# A nanobody against Profftella ribosome-binding factor A

The surface this nanobody covers on Profftella ribosome-binding factor A is a stretch of β-sheet flanked by two helices. The sheet and the N-terminal helix are rich in charged and polar side chains, while the C-terminal helix offers a more hydrophobic patch.

Target sequence: MNQKKNTLERLSRIENQIQRDISEIIAFDIQNPIINIITITEVKITLDYSYAKIFFTTFNKDISIKNILDNLSKAKNYIRFKLSKKLHIHTLPILNFFYDNSIENAMMISKLIDGVLNKNTNN

Starting nanobody: EVQLAESGGGLVEPGGSLRLSCAASGRTIIDYSMGWGRQAPGKQRELVATITKAGLTFYVDSVKGRFTISRDNAKNTVYLQMNSLKPEDTAVYYCNAFRRDEYDGITNSWGQGTQVTVSS

Co-folded model of the target and the binder:
């Protein structure tokens, strides 16, 4: 029985399309510099397509994660509307945004070894 | 569980190039973020390059512009093209796969490693 493997592959393709579409919307359709500095790293969608978890990161240190999340919360209905114009599936998911530190944390060990970080982040 | 097998390591002169391959088995890599870590003697393993399941790439500063990660989901394989190699790049290189499960927990798998030595 191969249906679970084929379903996973189909979901992953849709998730990757949503990642690209939202990245484009944020880059070109949103006039908000707080949101414009994020990178969408992953999308996870429920099997029935009703909910999408949108993971993001940023390397901009001047804007807090809380401030980004607050601005995303205010913009999410507009982002969802723009997504409806790009995505041709029967069910448009509700979007929830989450901070993704997994890639940043993995790369942080390398920066410490290279001696790039200094004491200015102690506070 | 995904199983990972690295190949392509060897001895190369400074300024030279190598291409590492990571063949995955047991599971398709389509829903995994893939990466390459390295471990030099006496140091901790560090992830130096990552490619997400959507194709987005990340590099540490020490390899930016010299290393390129890529993936071929149809062949279930990940590559690391290493150019302009330096003695400081000498390490055992490990392929990495990670994904979020349905509860957003991270599952990590590592390969057995392939030795890269940059020396004249």
């Amino acid at each position: 029985m191969n249906q679970k493997k084929n379903t996973l592959e189909r979901l992953s393709r849709i998730e990757n399309q949503i990642q690209r579409d939202i990245s484009e919307i944020i880059a070109f359709d949103i006039q908000n510099p707080i949101i414009n500095i994020i990178t969408i790293t992953e999308v996870k969608i429920t099997l029935d397509y009703s909910y999408a978890k949108i993971f993001f990161t940023t390397f901009n240190k001047d804007i807090s994660i809380k401030n980004i999340l607050d601005n995303l919360s205010k913009a999410k209905n507009y982002i969802r509307f723009k997504l409806s114009k790009k995505l041709h599936i029967h069910t448009l998911p509700i979007l929830n945004f989450f901070y993704d530190n997994s890639i940043e944390n993995a790369m942080m060990i390398s920066k410490l070894i290279d001696g790039v970080l200094n004491k200015n982040t102690n506070n | 569980e995904v199983q990972l097998a690295e190949s392509g390591g060897g001895l190369v002169e400074p300024g030279g190039s190598l291409r590492l391959s990571c063949a995955a088995s047991g599971r398709t890599i389509i829903d995994y973020s893939m990466g390459w870590g390295r471990q030099a003697p006496g140091k901790q393993r560090e992830l130096v390059a990552t490619i997400t399941k959507a194709g987005l790439t990340f590099y540490v500063d020490s390899v930016k512009g010299r290393f390129t990660i890529s993936r071929d989901n149809a062949k279930n394989t990940v590559y690391l093209q290493m150019n302009s190699l330096k003695p400081e790049d000498t390490a055992v290189y490990y392929c990495n796969a990670f994904r979020r499960d349905e509860y957003d927990g991270i599952t990590n798998s590592w390969g057995q490693g392939t030795q890269v030595t940059v020396s004249s």

Numbering runs sequentially along each chain, without an antibody scheme, and all mutations are in the binder. Every structure and binding effect here is computed rather than measured.

## E102F

Swap in E102F and the nanobody becomes a far stronger predicted binder. In CDR3, E102 only grazes target K44, whereas F102 packs against target K44, I45, T46, Y51, A52 and K53 and makes a backbone hydrogen bond to that K53. The ring probably suits the flat patch formed by the tyrosine and the lysines' aliphatic stems. The pose shifts too: binder D31 gains a hydrogen bond to target S12 and a salt bridge to K44, while binder D104 loses its bridge to K44. This becomes the current lead.

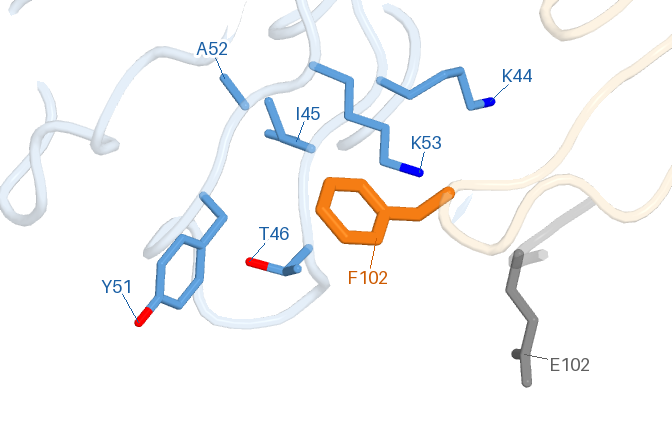
E102F with target K44, I45, T46, Y51, A52 and K53, the old binder laid onto the new pose (old side chain gray, new orange, target blue). The close-ups each come from a single predicted structure, whose polar contacts are dashed; the description keeps to bonds found in a majority of the models.

## D31E+A54V

D31E+A54V makes the nanobody bind worse in the prediction. In CDR1, the longer E31 gives up the aspartate's bonds to target S12 and K44. In CDR2, V54 adds packing on target N16, but neighboring binder K53 loses its hydrogen bonds to that residue. Either mutation could be responsible, and neither is kept.

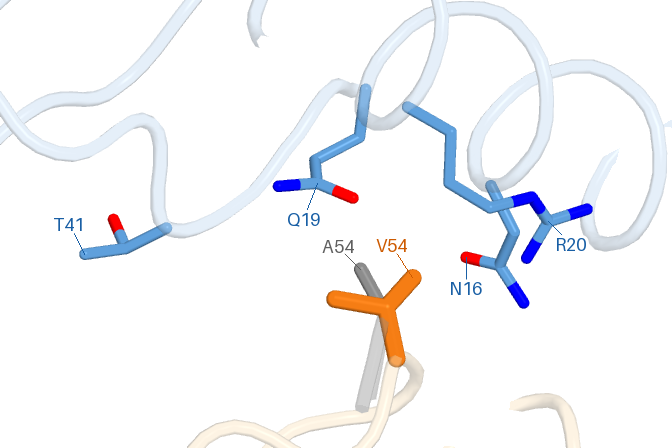
A54V with target N16, Q19, R20 and T41.

## D31G+F102E+Y103G

For predicted binding, D31G+F102E+Y103G is a long step backward. No reliable pose emerges, so there are no new contacts to read. Undoing the F102 packing is a likely contributor, and two glycines may also loosen the loops.

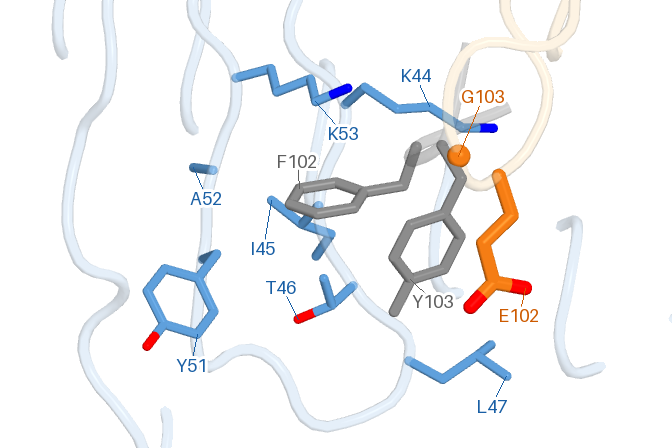
F102E+Y103G near target K44, T46, Y51 and K53.

## T52V+L56D

The T52V+L56D variant is predicted to bind worse. Both CDR2 residues start with only marginal contacts, and V52 stays marginal beside target T41 and I103. D56 exchanges the leucine's light touch on target Q19 and T39–T41 for a hydrogen bond to Q19, which evidently does not rescue the pair.

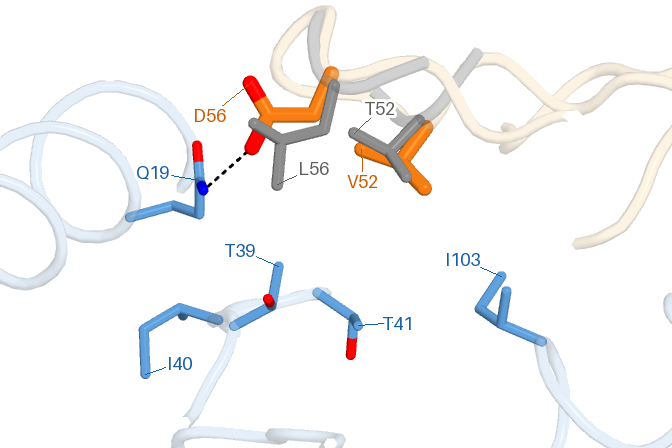
T52V+L56D with target Q19, T39, I40, T41 and I103.

## D31L

Put in D31L and predicted binding stays about level with the current lead. Leucine drops the bonds to target S12 and K44 but packs on L8 and removes an acid from beside E15, while binder I30 gains a backbone hydrogen bond to S12. These changes plausibly cancel, so the aspartate looks replaceable. The lead keeps D31.

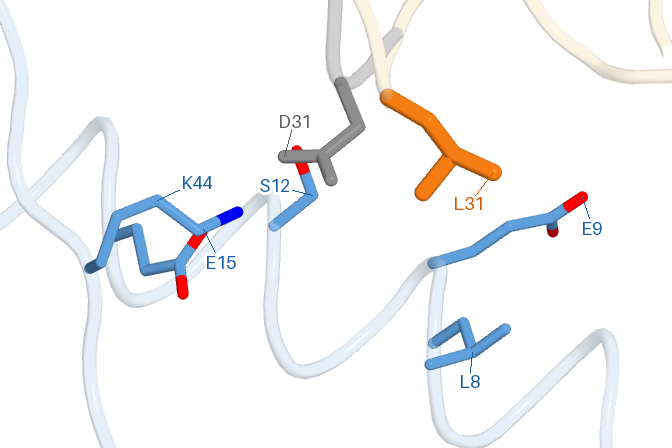
D31L with target L8, E9, S12, E15 and K44.

## L56N

L56N weakens modelled binding. Like the aspartate, N56 hydrogen-bonds to target Q19, and in both designs binder K53 loses a hydrogen bond to target N16. Since asparagine is neutral, charge is unlikely to be the whole problem. More probably, leucine's loose nonpolar cover is worth more than an exposed hydrogen bond competing with water.

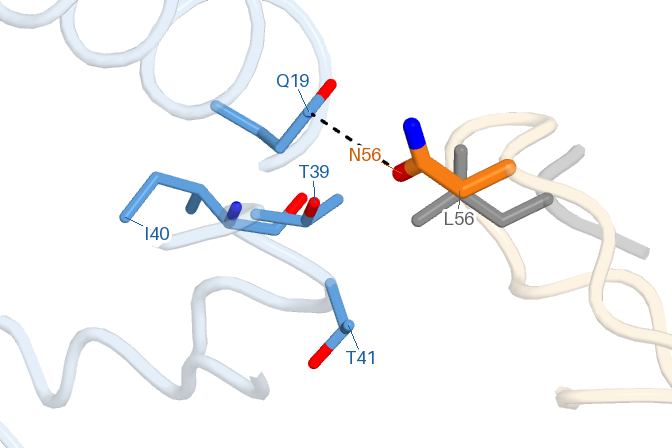
L56N with target Q19, T39, I40 and T41.

## F98Y+N108D

In predicted binding, F98Y+N108D improves on the current lead. Oddly, both CDR3 positions lose contact: Y98 only brushes target S102, where phenylalanine packs, and D108 gives up a faint touch on target I109. Framework V60 gains packing on target M107, but the contacts offer no clear explanation. Both mutations carry forward.

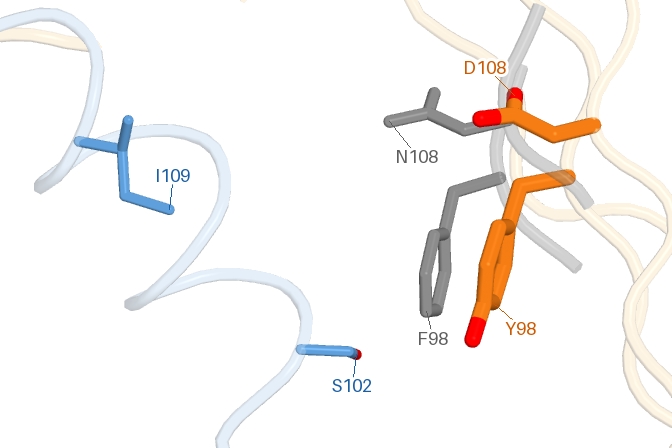
F98Y+N108D with target S102 and I109.

## D31E+A54M

The D31E+A54M variant is computed to bind far worse. E31 again loses the bonds to target S12 and K44. M54 reaches target N16 and R20 as well as Q19, yet binder K53 loses its backbone hydrogen bond to N16, and binder I30 its packing on target E9 and S12. Extra bulk at either position may push the loops off this helix.

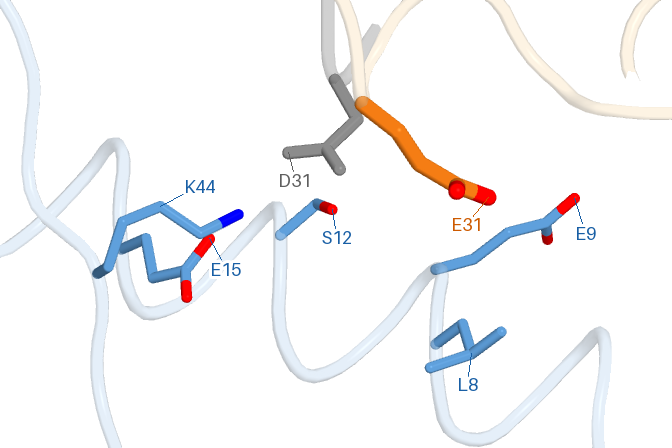
D31E with target L8, E9, S12, E15 and K44.

## D31Y+Y59N+Y98P

Introduce D31Y+Y59N+Y98P and the result is a far weaker predicted binder. Beforehand, D31 is bonded to target S12 and K44, while Y59 and Y98 only skim target M107 and S102. Afterward there is no trustworthy pose. Proline could distort the base of CDR3, but the three effects cannot be separated.

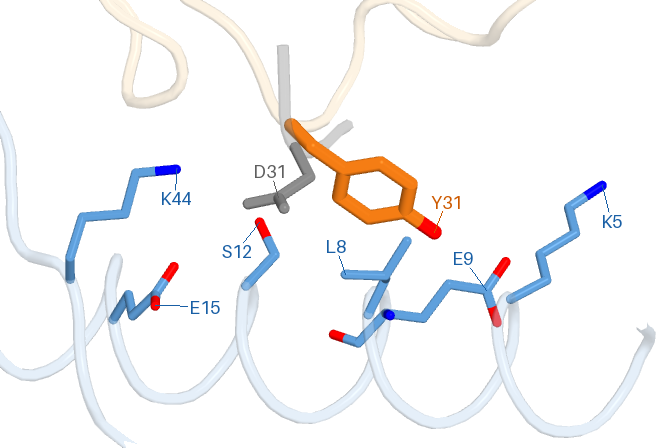
D31Y near target K5, L8, E9, S12, E15 and K44.

## K53R+F58I+Y98Q

K53R+F58I+Y98Q lowers predicted binding. R53 keeps the salt bridge to target E15 and adds one to E42, but loses the backbone hydrogen bond to N16. I58 retains target I103 and trades F59 for M107, while Q98 remains marginal at target S102. Losing the aromatic pairing with F59 may matter, and the extra salt bridge does not save the combination.

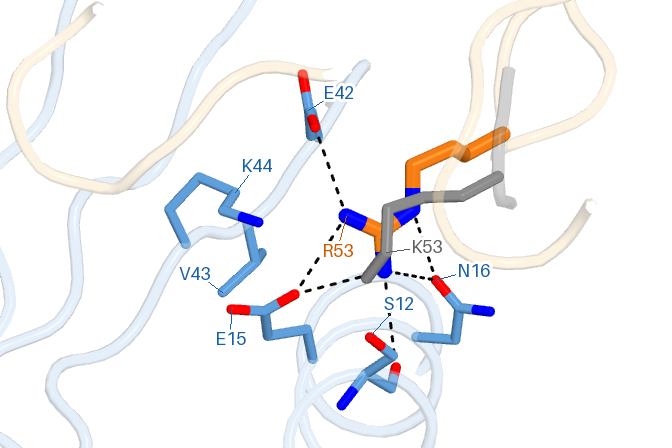
K53R with target S12, E15, N16, E42, V43 and K44.

## D31E+F58Y

As modelled, D31E+F58Y is a large setback for binding. Y58 packs on target F59 and I103 just as phenylalanine does, whereas E31 loses its bonds to target S12 and K44. Binder K53 and R100 also lose packing on target E42. Glutamate is the recurring suspect, though it never appears alone and the new hydroxyl could also cost something.

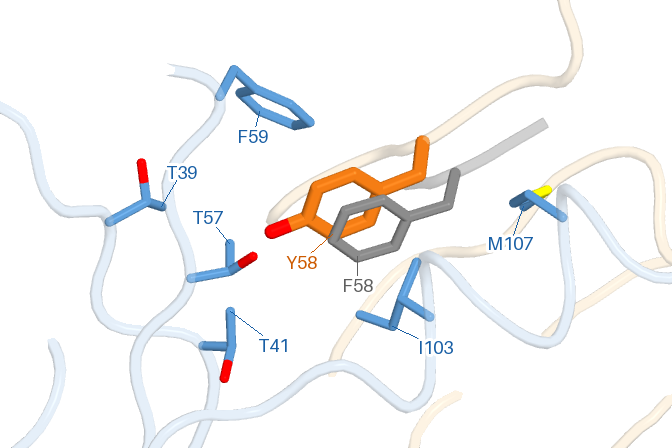
F58Y with target T39, T41, T57, F59, I103 and M107.

## D31G+T52I+Y59H

The D31G+T52I+Y59H variant binds far worse in the calculation. Glycine removes the side chain that engages target S12 and K44, while T52 and Y59 have little target contact to lose. With no dependable pose, the cause stays open.

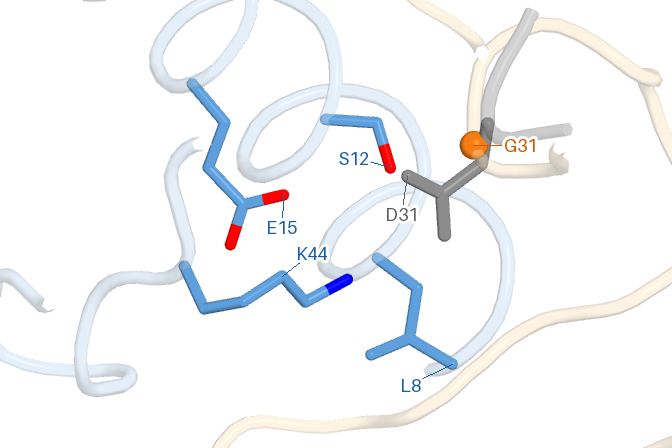
D31G near target L8, S12, E15 and K44.

## F102E+D104G

Swap in F102E+D104G and the nanobody ends up a weaker predicted binder. The ring's broad packing disappears, as does the D104 salt bridge to target K53, and both replacements merely graze that lysine. Despite the nearby positive charges, glutamate again seems a poor substitute for phenylalanine.

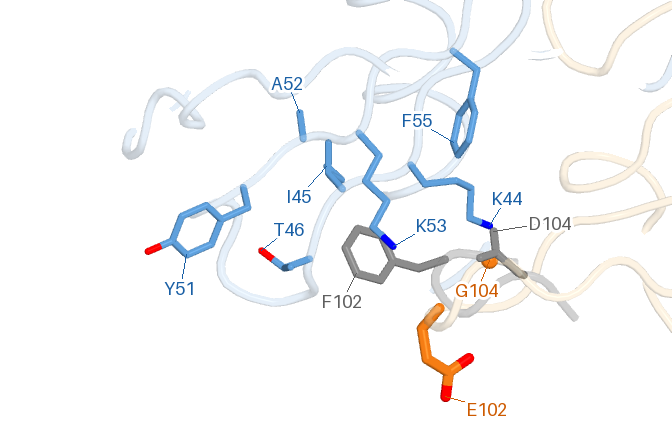
F102E+D104G with target K44, T46, Y51, K53 and F55.

## Y59F+F102A+Y103A

Y59F+F102A+Y103A reduces computed binding. F59 skims target M107 as the tyrosine does, and A103 loses only slight contacts. A102, however, keeps just a trace of contact with target K53. That is the likeliest cause, and it suggests this site needs size as well as hydrophobicity.

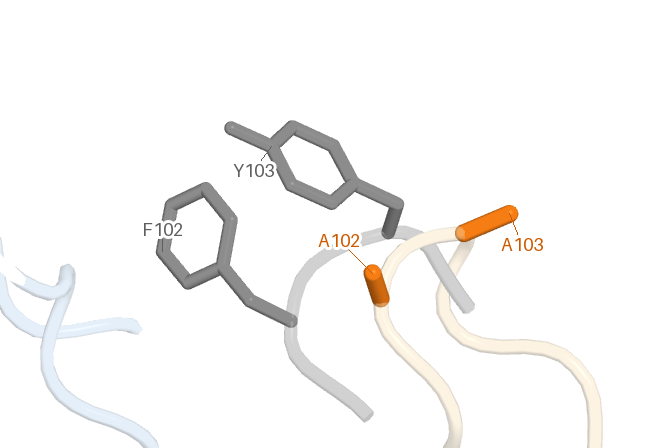
F102A+Y103A, the old binder laid onto the new pose, with no target residue close enough to draw.

## S33R+R99L+T107Y

For predicted binding, S33R+R99L+T107Y is a step forward. In CDR1, S33 has no steady contact, whereas R33 hydrogen-bonds to target S102 and packs on I103. L99 removes a positive charge near target K44, and position 107 makes no steady contact before or after. Binder Y98 now packs on target S102, although binder R100 loses some contacts. New reach and reduced repulsion are both plausible explanations, and all three mutations enter the current lead.

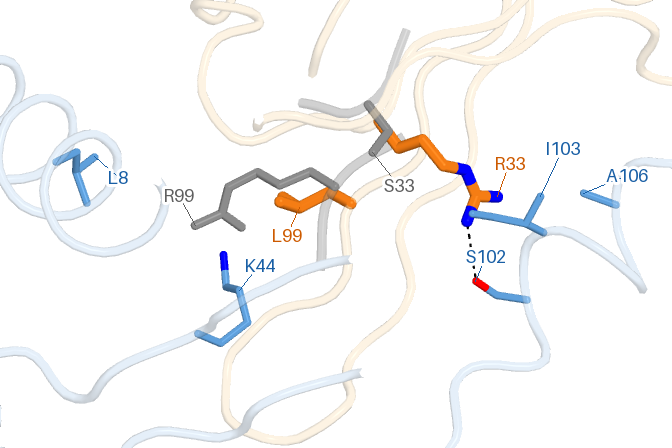
S33R+R99L with target L8, K44, S102, I103 and A106.

## T28P

The T28P variant is predicted to bind about as well as the current lead. In CDR1, proline packs on target E9, which threonine only grazes, while binder K53 loses a hydrogen bond to target N16. The two may offset each other, and the lead keeps T28.

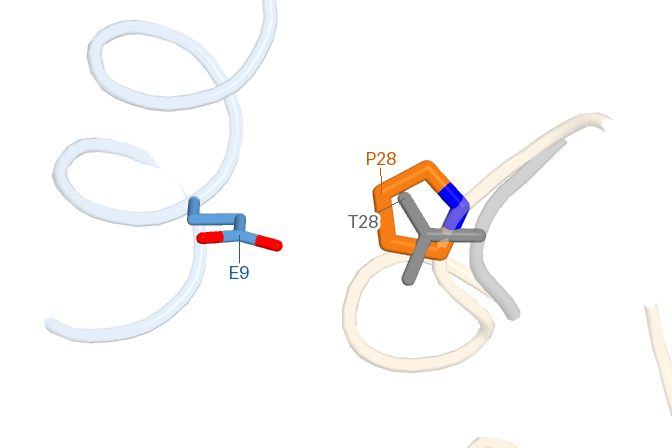
T28P with target E9.

## What this target wants

The best design carries S33R+F98Y+R99L+E102F+T107Y+N108D. It is predicted to bind far better than the start, with a confidently modelled interface.

Final nanobody: EVQLAESGGGLVEPGGSLRLSCAASGRTIIDYRMGWGRQAPGKQRELVATITKAGLTFYVDSVKGRFTISRDNAKNTVYLQMNSLKPEDTAVYYCNAYLRDFYDGIYDSWGQGTQVTVSS

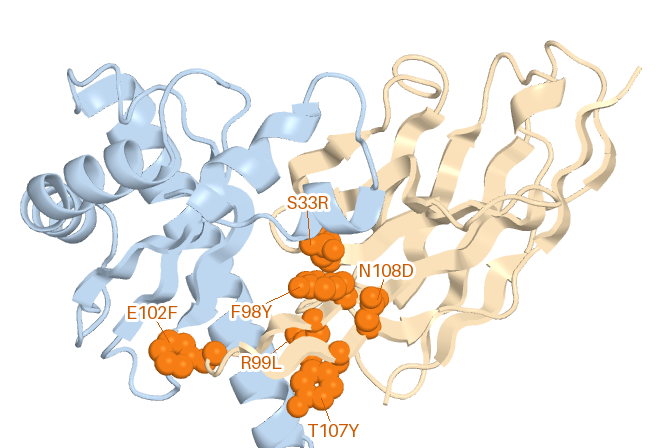
The final complex, target pale blue and binder pale orange, with side chains that differ from the start as orange spheres.

Above all, the predictions favor a large aromatic at binder position 102, lying against target K44, I45, T46, Y51 and K53. Complementary charges line the rest of this surface: binder D104 pairs with target K53, binder R100 with target E42 and D100, and binder K53 with target E15, while also hydrogen-bonding to S12 and N16.

Around the C-terminal helix, the favored contacts are mostly nonpolar. Binder F58 sits on target F59 and I103, and binder L47, T50 and V60 cover M107. A long, polar-tipped R33 and a neutral residue at 99 also look suitable, although their evidence is shared.

The predictions argue against small or acidic residues at binder position 102 and against aspartate or asparagine at 56. Position 31 accepts aspartate or leucine. Glutamate, glycine or tyrosine there, and anything larger than alanine at 54, appear only in losing combinations, so they warrant caution without being individually ruled out.